Scientist: The target is the iron-only hydrogenase system regulator from Eubacteriales, or possibly one domain of it. The binder is an antibody Fv.

Target sequence: MENSVGGVVIVVENREKLAPRVNAILTEYGDLIVGRVGLPYREKNKYVITIVVDGDPDQVGAMVAKLEALGEIQVKVALSGMCNN

Starting design: VH: EVQLVQSGAEVKKPGASVKVSCKASGYSSNIRFPHWVRQAPGQGLEWIGGINRVYDLTKYRQKFQGRVTMTADTSTSTVYMELSSLRSEDTAVYYCARAYIQGGDSEGRHLLNVWGQGTLVTVSS VL: DVQVTQSPSSLSASVGDRVTITCRSSQSLVDSEGYNLLSWYLHKPGKAPQLLIYEASLRASGVPDRFSGSGSGTDFTLTISSLQPEDFATYYCMQPGYGPYTFGQGTKVEIK

Where do they meet?

Colleague: The site spans a helical face, including target Arg15, Pro20, Asn23, Thr27 and Asp31, and strands carrying Val34 to Gly38, Tyr47 and Asp54. All structures and outcomes here are computed predictions, not measurements. Binder residues are marked HC or LC, for heavy or light chain, and numbered sequentially along each; unmarked residues are the target's.

Scientist: Does HC H110Y weaken or strengthen the starting design's grip?

Colleague: Neither, the predicted grip is essentially unchanged. Neither histidine nor tyrosine makes a lasting target contact from this CDR-H3 position. The start remains the working design.

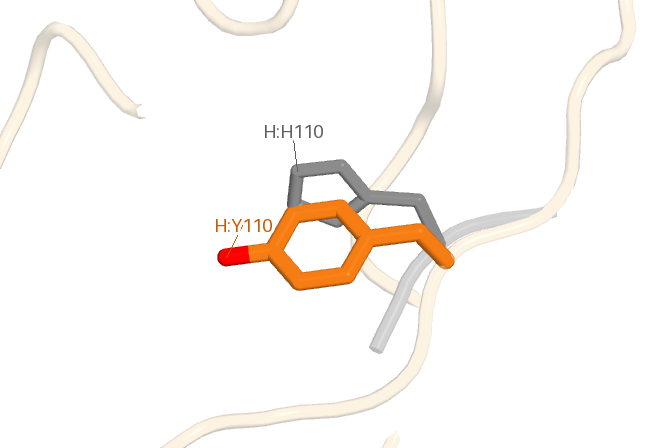
HC H110Y, with the old side chain gray and the new one orange; target residues, blue in close-ups, are too distant to appear here. Dashes in these pictures mark polar contacts in a single prediction; the text goes by what most predictions agree on, which may be fewer bonds.

Scientist: Would HC Y100F be preferred over the working design?

Colleague: No, neither is predicted to bind better, so tyrosine stays. Both rings rest against target Thr27, Gly30 and Asp31 from CDR-H3. Phenylalanine loses the hydrogen bond to Asp31, which suggests that the hydroxyl adds little.

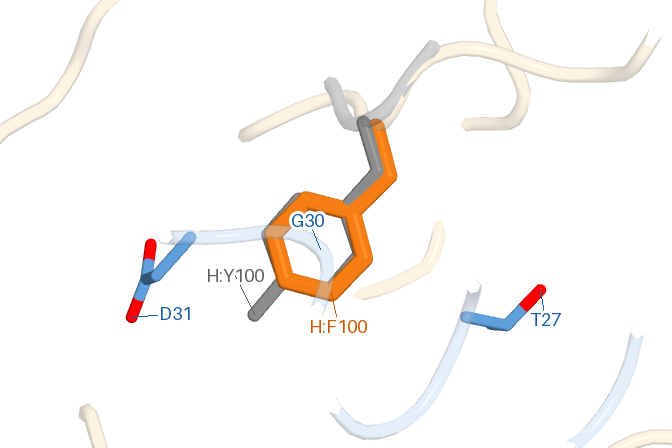
HC Y100F beside target Thr27, Gly30 and Asp31.

Scientist: Is the HC N113Y candidate predicted to be the better binder?

Colleague: Yes, predicted far better, and it becomes the working design. Asparagine at this CDR-H3 position has no stable target contact, whereas tyrosine lies against Thr27. The larger ring probably covers helix surface that asparagine cannot reach.

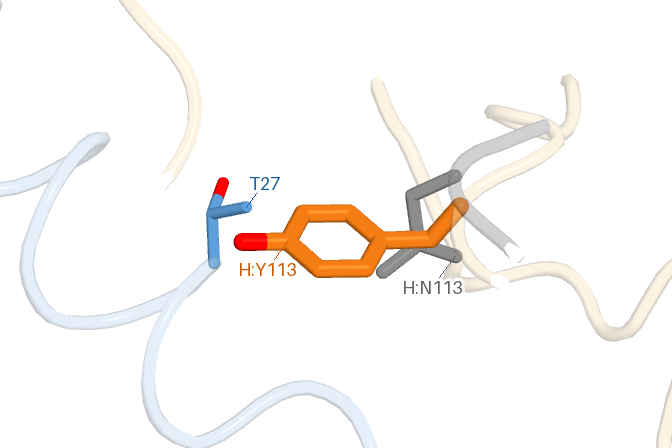
HC N113Y beside target Thr27.

Scientist: What does HC Y27V + HC Y113L do to the grip?

Colleague: It is predicted to weaken it greatly, so both are dropped. HC Leu113 loses the Thr27 contact. Neither residue at HC position 27, in CDR-H1, holds the target, but neighbouring HC Ser28 comes off Asp31. Losing the HC Tyr113 ring is a plausible cause, though the pair leaves the blame unresolved.

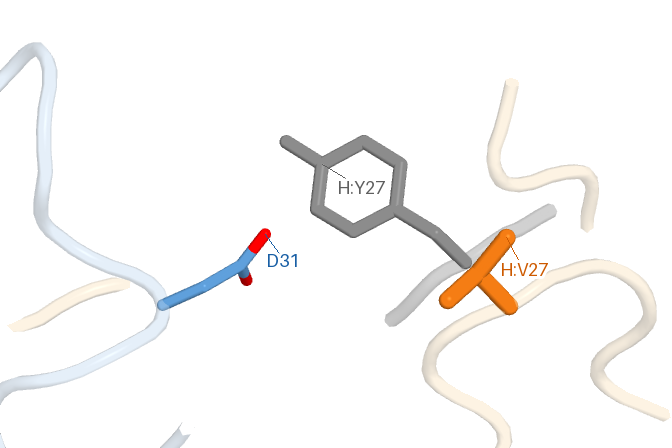
HC Y27V with target Asp31.

Scientist: Would LC E33Q + LC L58R be preferred for engaging the target?

Colleague: No, the working design is predicted to bind far better and stays. Its LC Glu33, in CDR-L1, forms a salt bridge with Arg36 and hydrogen bonds with Arg15, Gly38 and Tyr47. LC Leu58, in CDR-L2, grazes Pro20, Asn23 and Ala24. The candidate cannot be placed reliably, so its contacts are unknown. Removing a negative charge and adding a positive one may suit this arginine-bearing site poorly.

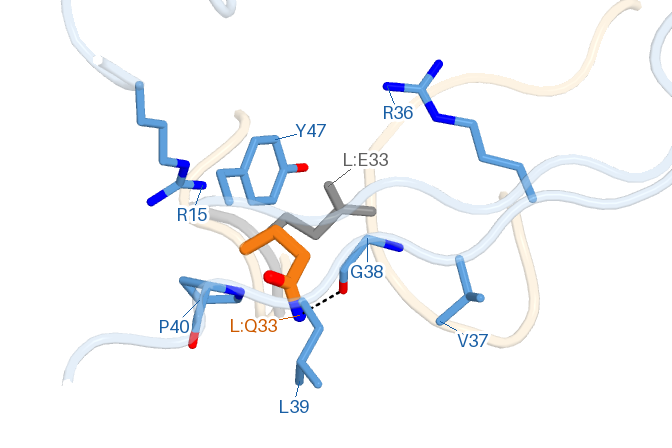
LC E33Q with target residues including Arg15, Arg36, Gly38 and Tyr47.

Scientist: Is LC L58F expected to make a better binder?

Colleague: No, predicted worse, so leucine stays. Phenylalanine sits more fully against Pro20, but HC Ile101 loses Gly35, and LC Tyr35 loses its Ala19 contact and Asn23 hydrogen bond. The bulkier ring seems to shift the binder at the expense of other contacts.

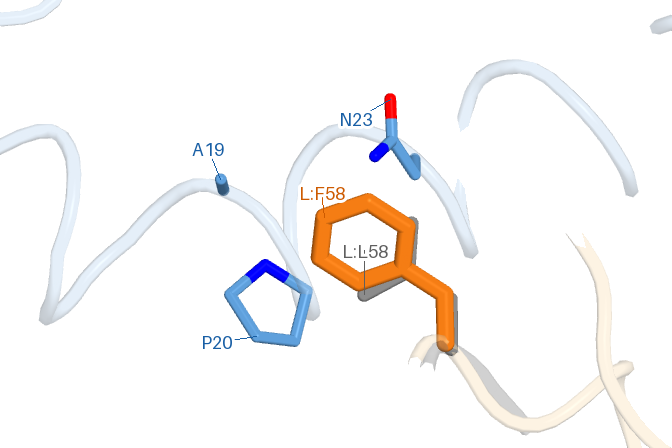
LC L58F near target Ala19, Pro20 and Asn23, with the old binder overlaid on the new pose.

Scientist: Does LC Y54E tighten or loosen the hold?

Colleague: It loosens the modelled hold sharply and is dropped. This framework tyrosine leans on Thr27, while glutamate only brushes Asn23 and Thr27. HC Tyr100 gains a hydrogen bond to Thr27 but stops packing against Asp31, and LC Glu33 loses its Arg36 salt bridge and Tyr47 hydrogen bond. This patch apparently suits a ring better than a charge.

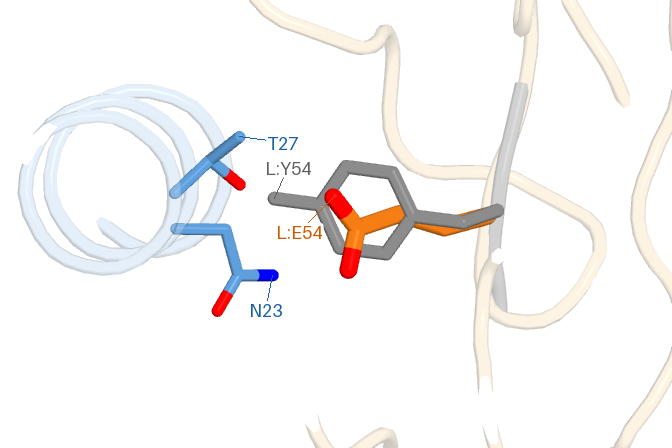
LC Y54E near target Asn23 and Thr27, with the old binder overlaid on the new pose.

Scientist: Would HC F33L be favored over the working design?

Colleague: No, the working design has better predicted binding and is kept. This CDR-H1 phenylalanine meets target Val34, and leucine makes no lasting contact. Being hydrophobic is probably insufficient without the ring's reach.

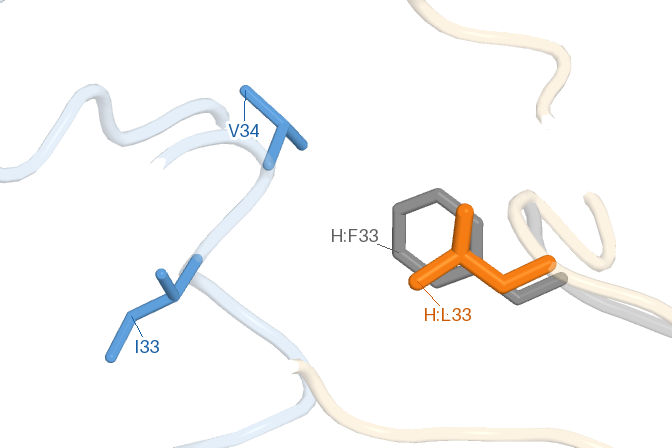
HC F33L beside target Ile33 and Val34.

Scientist: Is HC Y27R + HC G104S predicted to bind better?

Colleague: Yes, predicted better, and both enter the working design. In CDR-H3, HC Gly104 only skims Arg36 and Val37, while serine hydrogen-bonds to the Gly38 backbone. HC Arg27 just reaches Gln59, where tyrosine had no steady partner, and LC Tyr35 loses Ala19. A small hydroxyl suits exposed strand backbone, but neither mutation can take the credit alone.

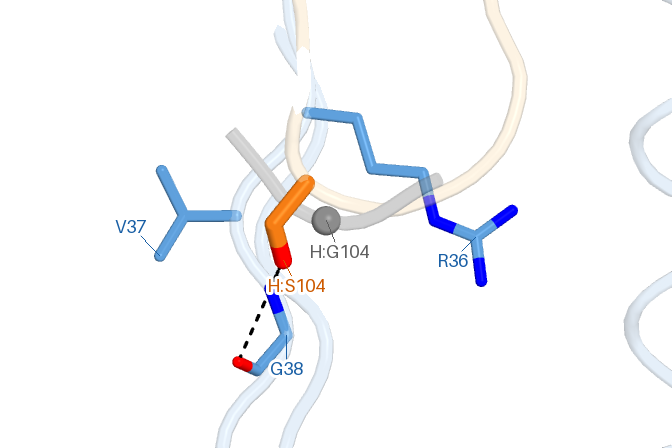
HC G104S beside target Arg36, Val37 and Gly38.

Scientist: Does LC Y35D weaken or strengthen the grip?

Colleague: It strengthens the predicted grip and is carried forward. This CDR-L1 tyrosine packs and hydrogen-bonds with Asn23 and Tyr47. Aspartate keeps an Asn23 hydrogen bond, gives up Tyr47 and forms a salt bridge with Arg15.

Elsewhere, HC Asp105 settles against Gly35 and bonds to the Arg36 backbone, which HC Ser106 releases. Target Asp31 loses its HC Ser28 contact and HC Tyr100 hydrogen bond. The new charge pair and strand contacts plausibly outweigh the losses.

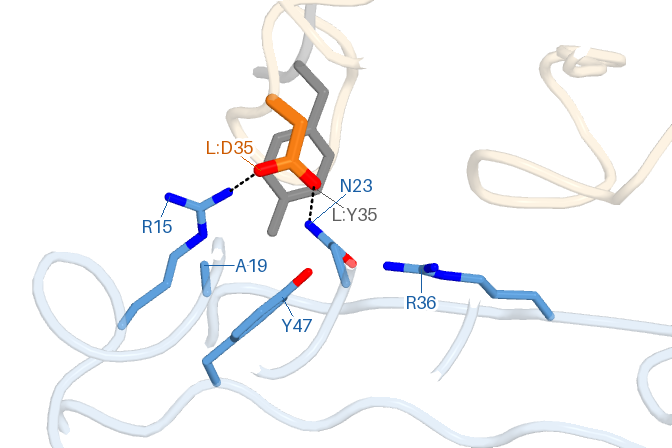
LC Y35D among target Arg15, Ala19, Asn23, Arg36 and Tyr47.

Scientist: Would HC P34M + LC E33D be preferred?

Colleague: No, predicted binding is about equal, so neither is adopted. HC position 34, in CDR-H1, has no steady target contact either way. LC Asp33 keeps the Arg36 salt bridge and most of glutamate's contacts, though not the Gly38 backbone bond, and HC Asp105 loses its packing against Gly35 and Arg36. Charge may matter more than length at LC position 33.

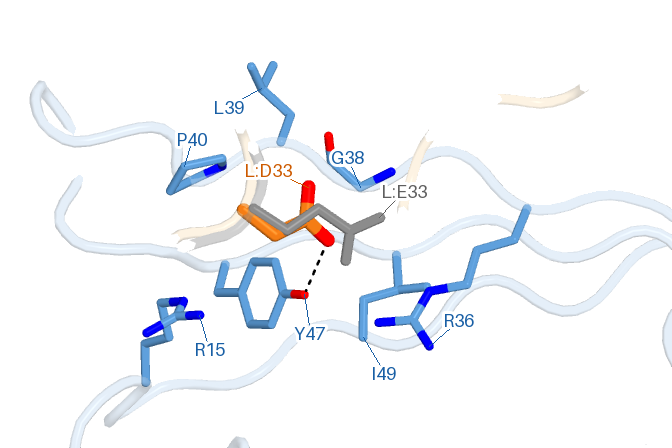
LC E33D with target residues including Arg15, Arg36, Gly38 and Tyr47.

Scientist: Is HC D105W + LC G34Y the better binder in the predictions?

Colleague: No, predicted far worse, and both are dropped. In CDR-H3, HC Trp105 keeps the backbone-to-backbone bond with Arg36 but loses aspartate's other bond to that backbone and its packing against Gly35 and Arg36. In CDR-L1, LC Tyr34 trades glycine's backbone hydrogen bond to Arg15 for packing against Arg15 and Pro40. Either ring might disturb a close polar fit.

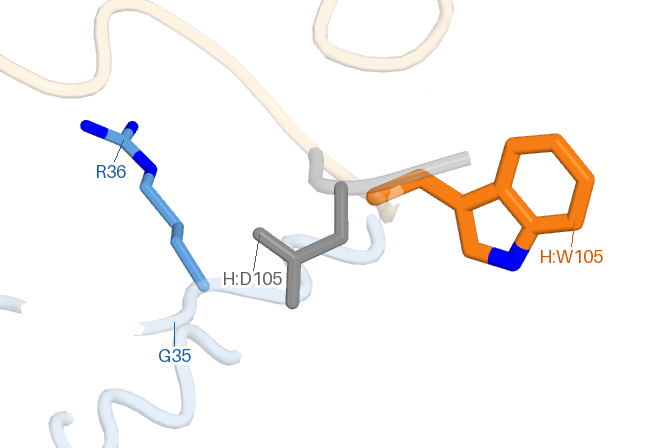
HC D105W beside target Gly35 and Arg36.

Scientist: How does HC G103L + LC L58N change the grip?

Colleague: The computed grip is much weaker, so the working design stands. HC position 103, in CDR-H3, only grazes Arg36 either way. LC Asn58 replaces leucine's packing against Pro20 with a hydrogen bond to its backbone. HC Ser104 moves from Gly38 to Gly35 and Arg36, while HC Ile101 and HC Asp105 lose Gly35. A rearranged loop, lost nonpolar contact or both could be responsible.

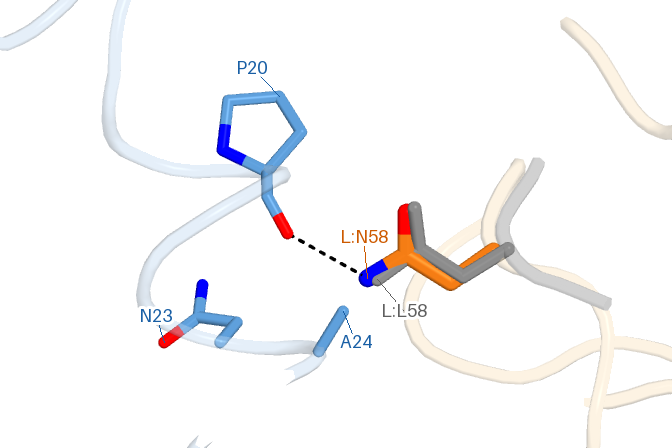
LC L58N beside target Pro20, Asn23 and Ala24.

Scientist: Would HC D105W alone be preferred over the working design?

Colleague: No, the working design is expected to bind better, so aspartate stays. Again only the backbone-to-backbone bond with Arg36 survives, suggesting that a short polar side chain fits this strand better. The setback is smaller than with LC G34Y included, so that mutation probably adds its own cost.

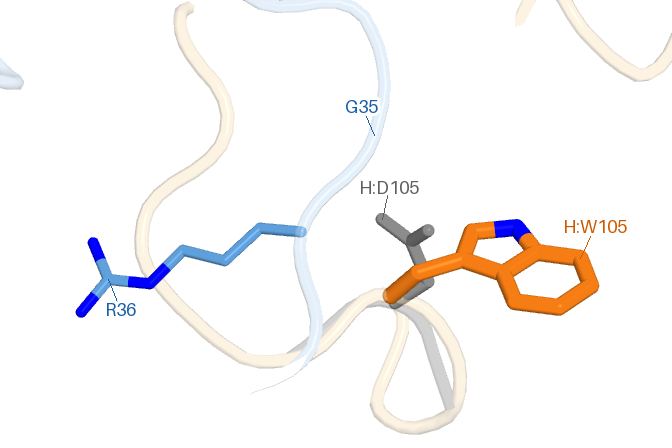
HC D105W with target Gly35 and Arg36.

Scientist: Is HC L111N + LC G34S predicted to be the better binder?

Colleague: No, predicted far worse, and neither is kept. HC position 111, in CDR-H3, still brushes Thr27, LC Ser34 retains the backbone bond to Arg15, and HC Tyr100 regains its Asp31 hydrogen bond. The contacts do not explain this result.

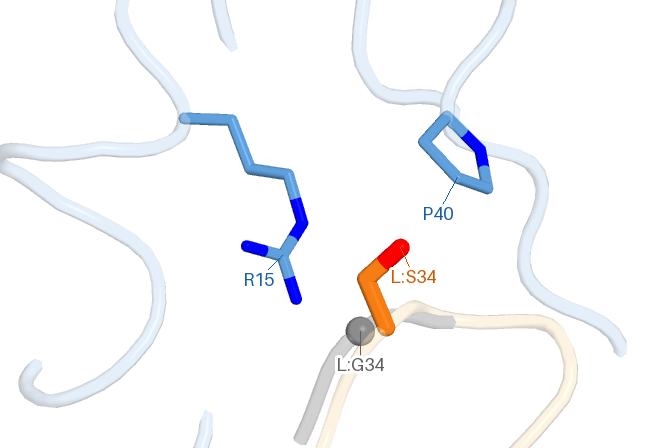
LC G34S beside target Arg15 and Pro40.

Scientist: Which design is best overall?

Colleague: The one carrying HC Y27R + HC G104S + HC N113Y + LC Y35D. It is predicted to bind far better than the start, with a confidently modelled interface.

Final design: VH: EVQLVQSGAEVKKPGASVKVSCKASGRSSNIRFPHWVRQAPGQGLEWIGGINRVYDLTKYRQKFQGRVTMTADTSTSTVYMELSSLRSEDTAVYYCARAYIQGSDSEGRHLLYVWGQGTLVTVSS VL: DVQVTQSPSSLSASVGDRVTITCRSSQSLVDSEGDNLLSWYLHKPGKAPQLLIYEASLRASGVPDRFSGSGSGTDFTLTISSLQPEDFATYYCMQPGYGPYTFGQGTKVEIK

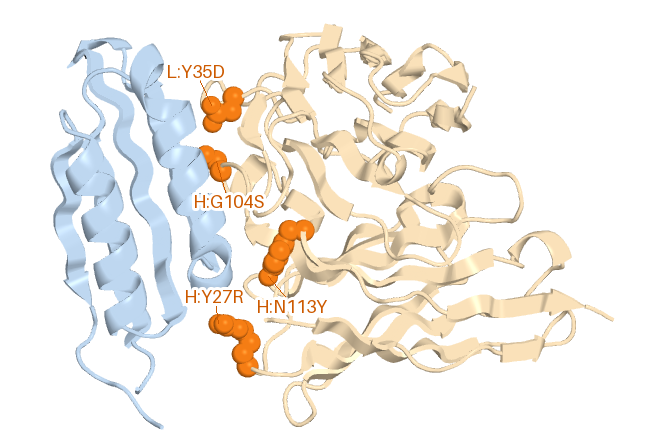
The whole final complex, with the target pale blue, the binder pale orange and side chains that differ from the start as orange spheres.

Scientist: What does this target want from a binder?

Colleague: The predictions favor acids facing its arginines: LC Asp35 at Arg15, and glutamate or aspartate at LC position 33 for Arg36. Conversely, HC Arg98 and HC Arg32 pair with target Asp31 and Asp54. Along the strand, they favor short polar residues that bond to backbone, namely HC Asp105 and perhaps HC Ser104, which arrives together with HC Arg27.

Target Val34 takes hydrophobic cover from HC Phe33, HC Val54 and HC Ile101. Around Thr27, rings are favored: LC Tyr54, tyrosine or phenylalanine at HC position 100, and HC Tyr113, although its contact is not a steady feature of the final model. LC Leu58 covers Pro20, and LC Glu55 bonds to Asn23.

The predictions argue against leucine at HC position 33, glutamate at LC position 54, and bulky rings at HC position 105 or LC position 58. On less certain evidence from paired mutations, they also favor keeping the LC Glu33 charge, HC Leu111, HC Gly103 and LC Gly34.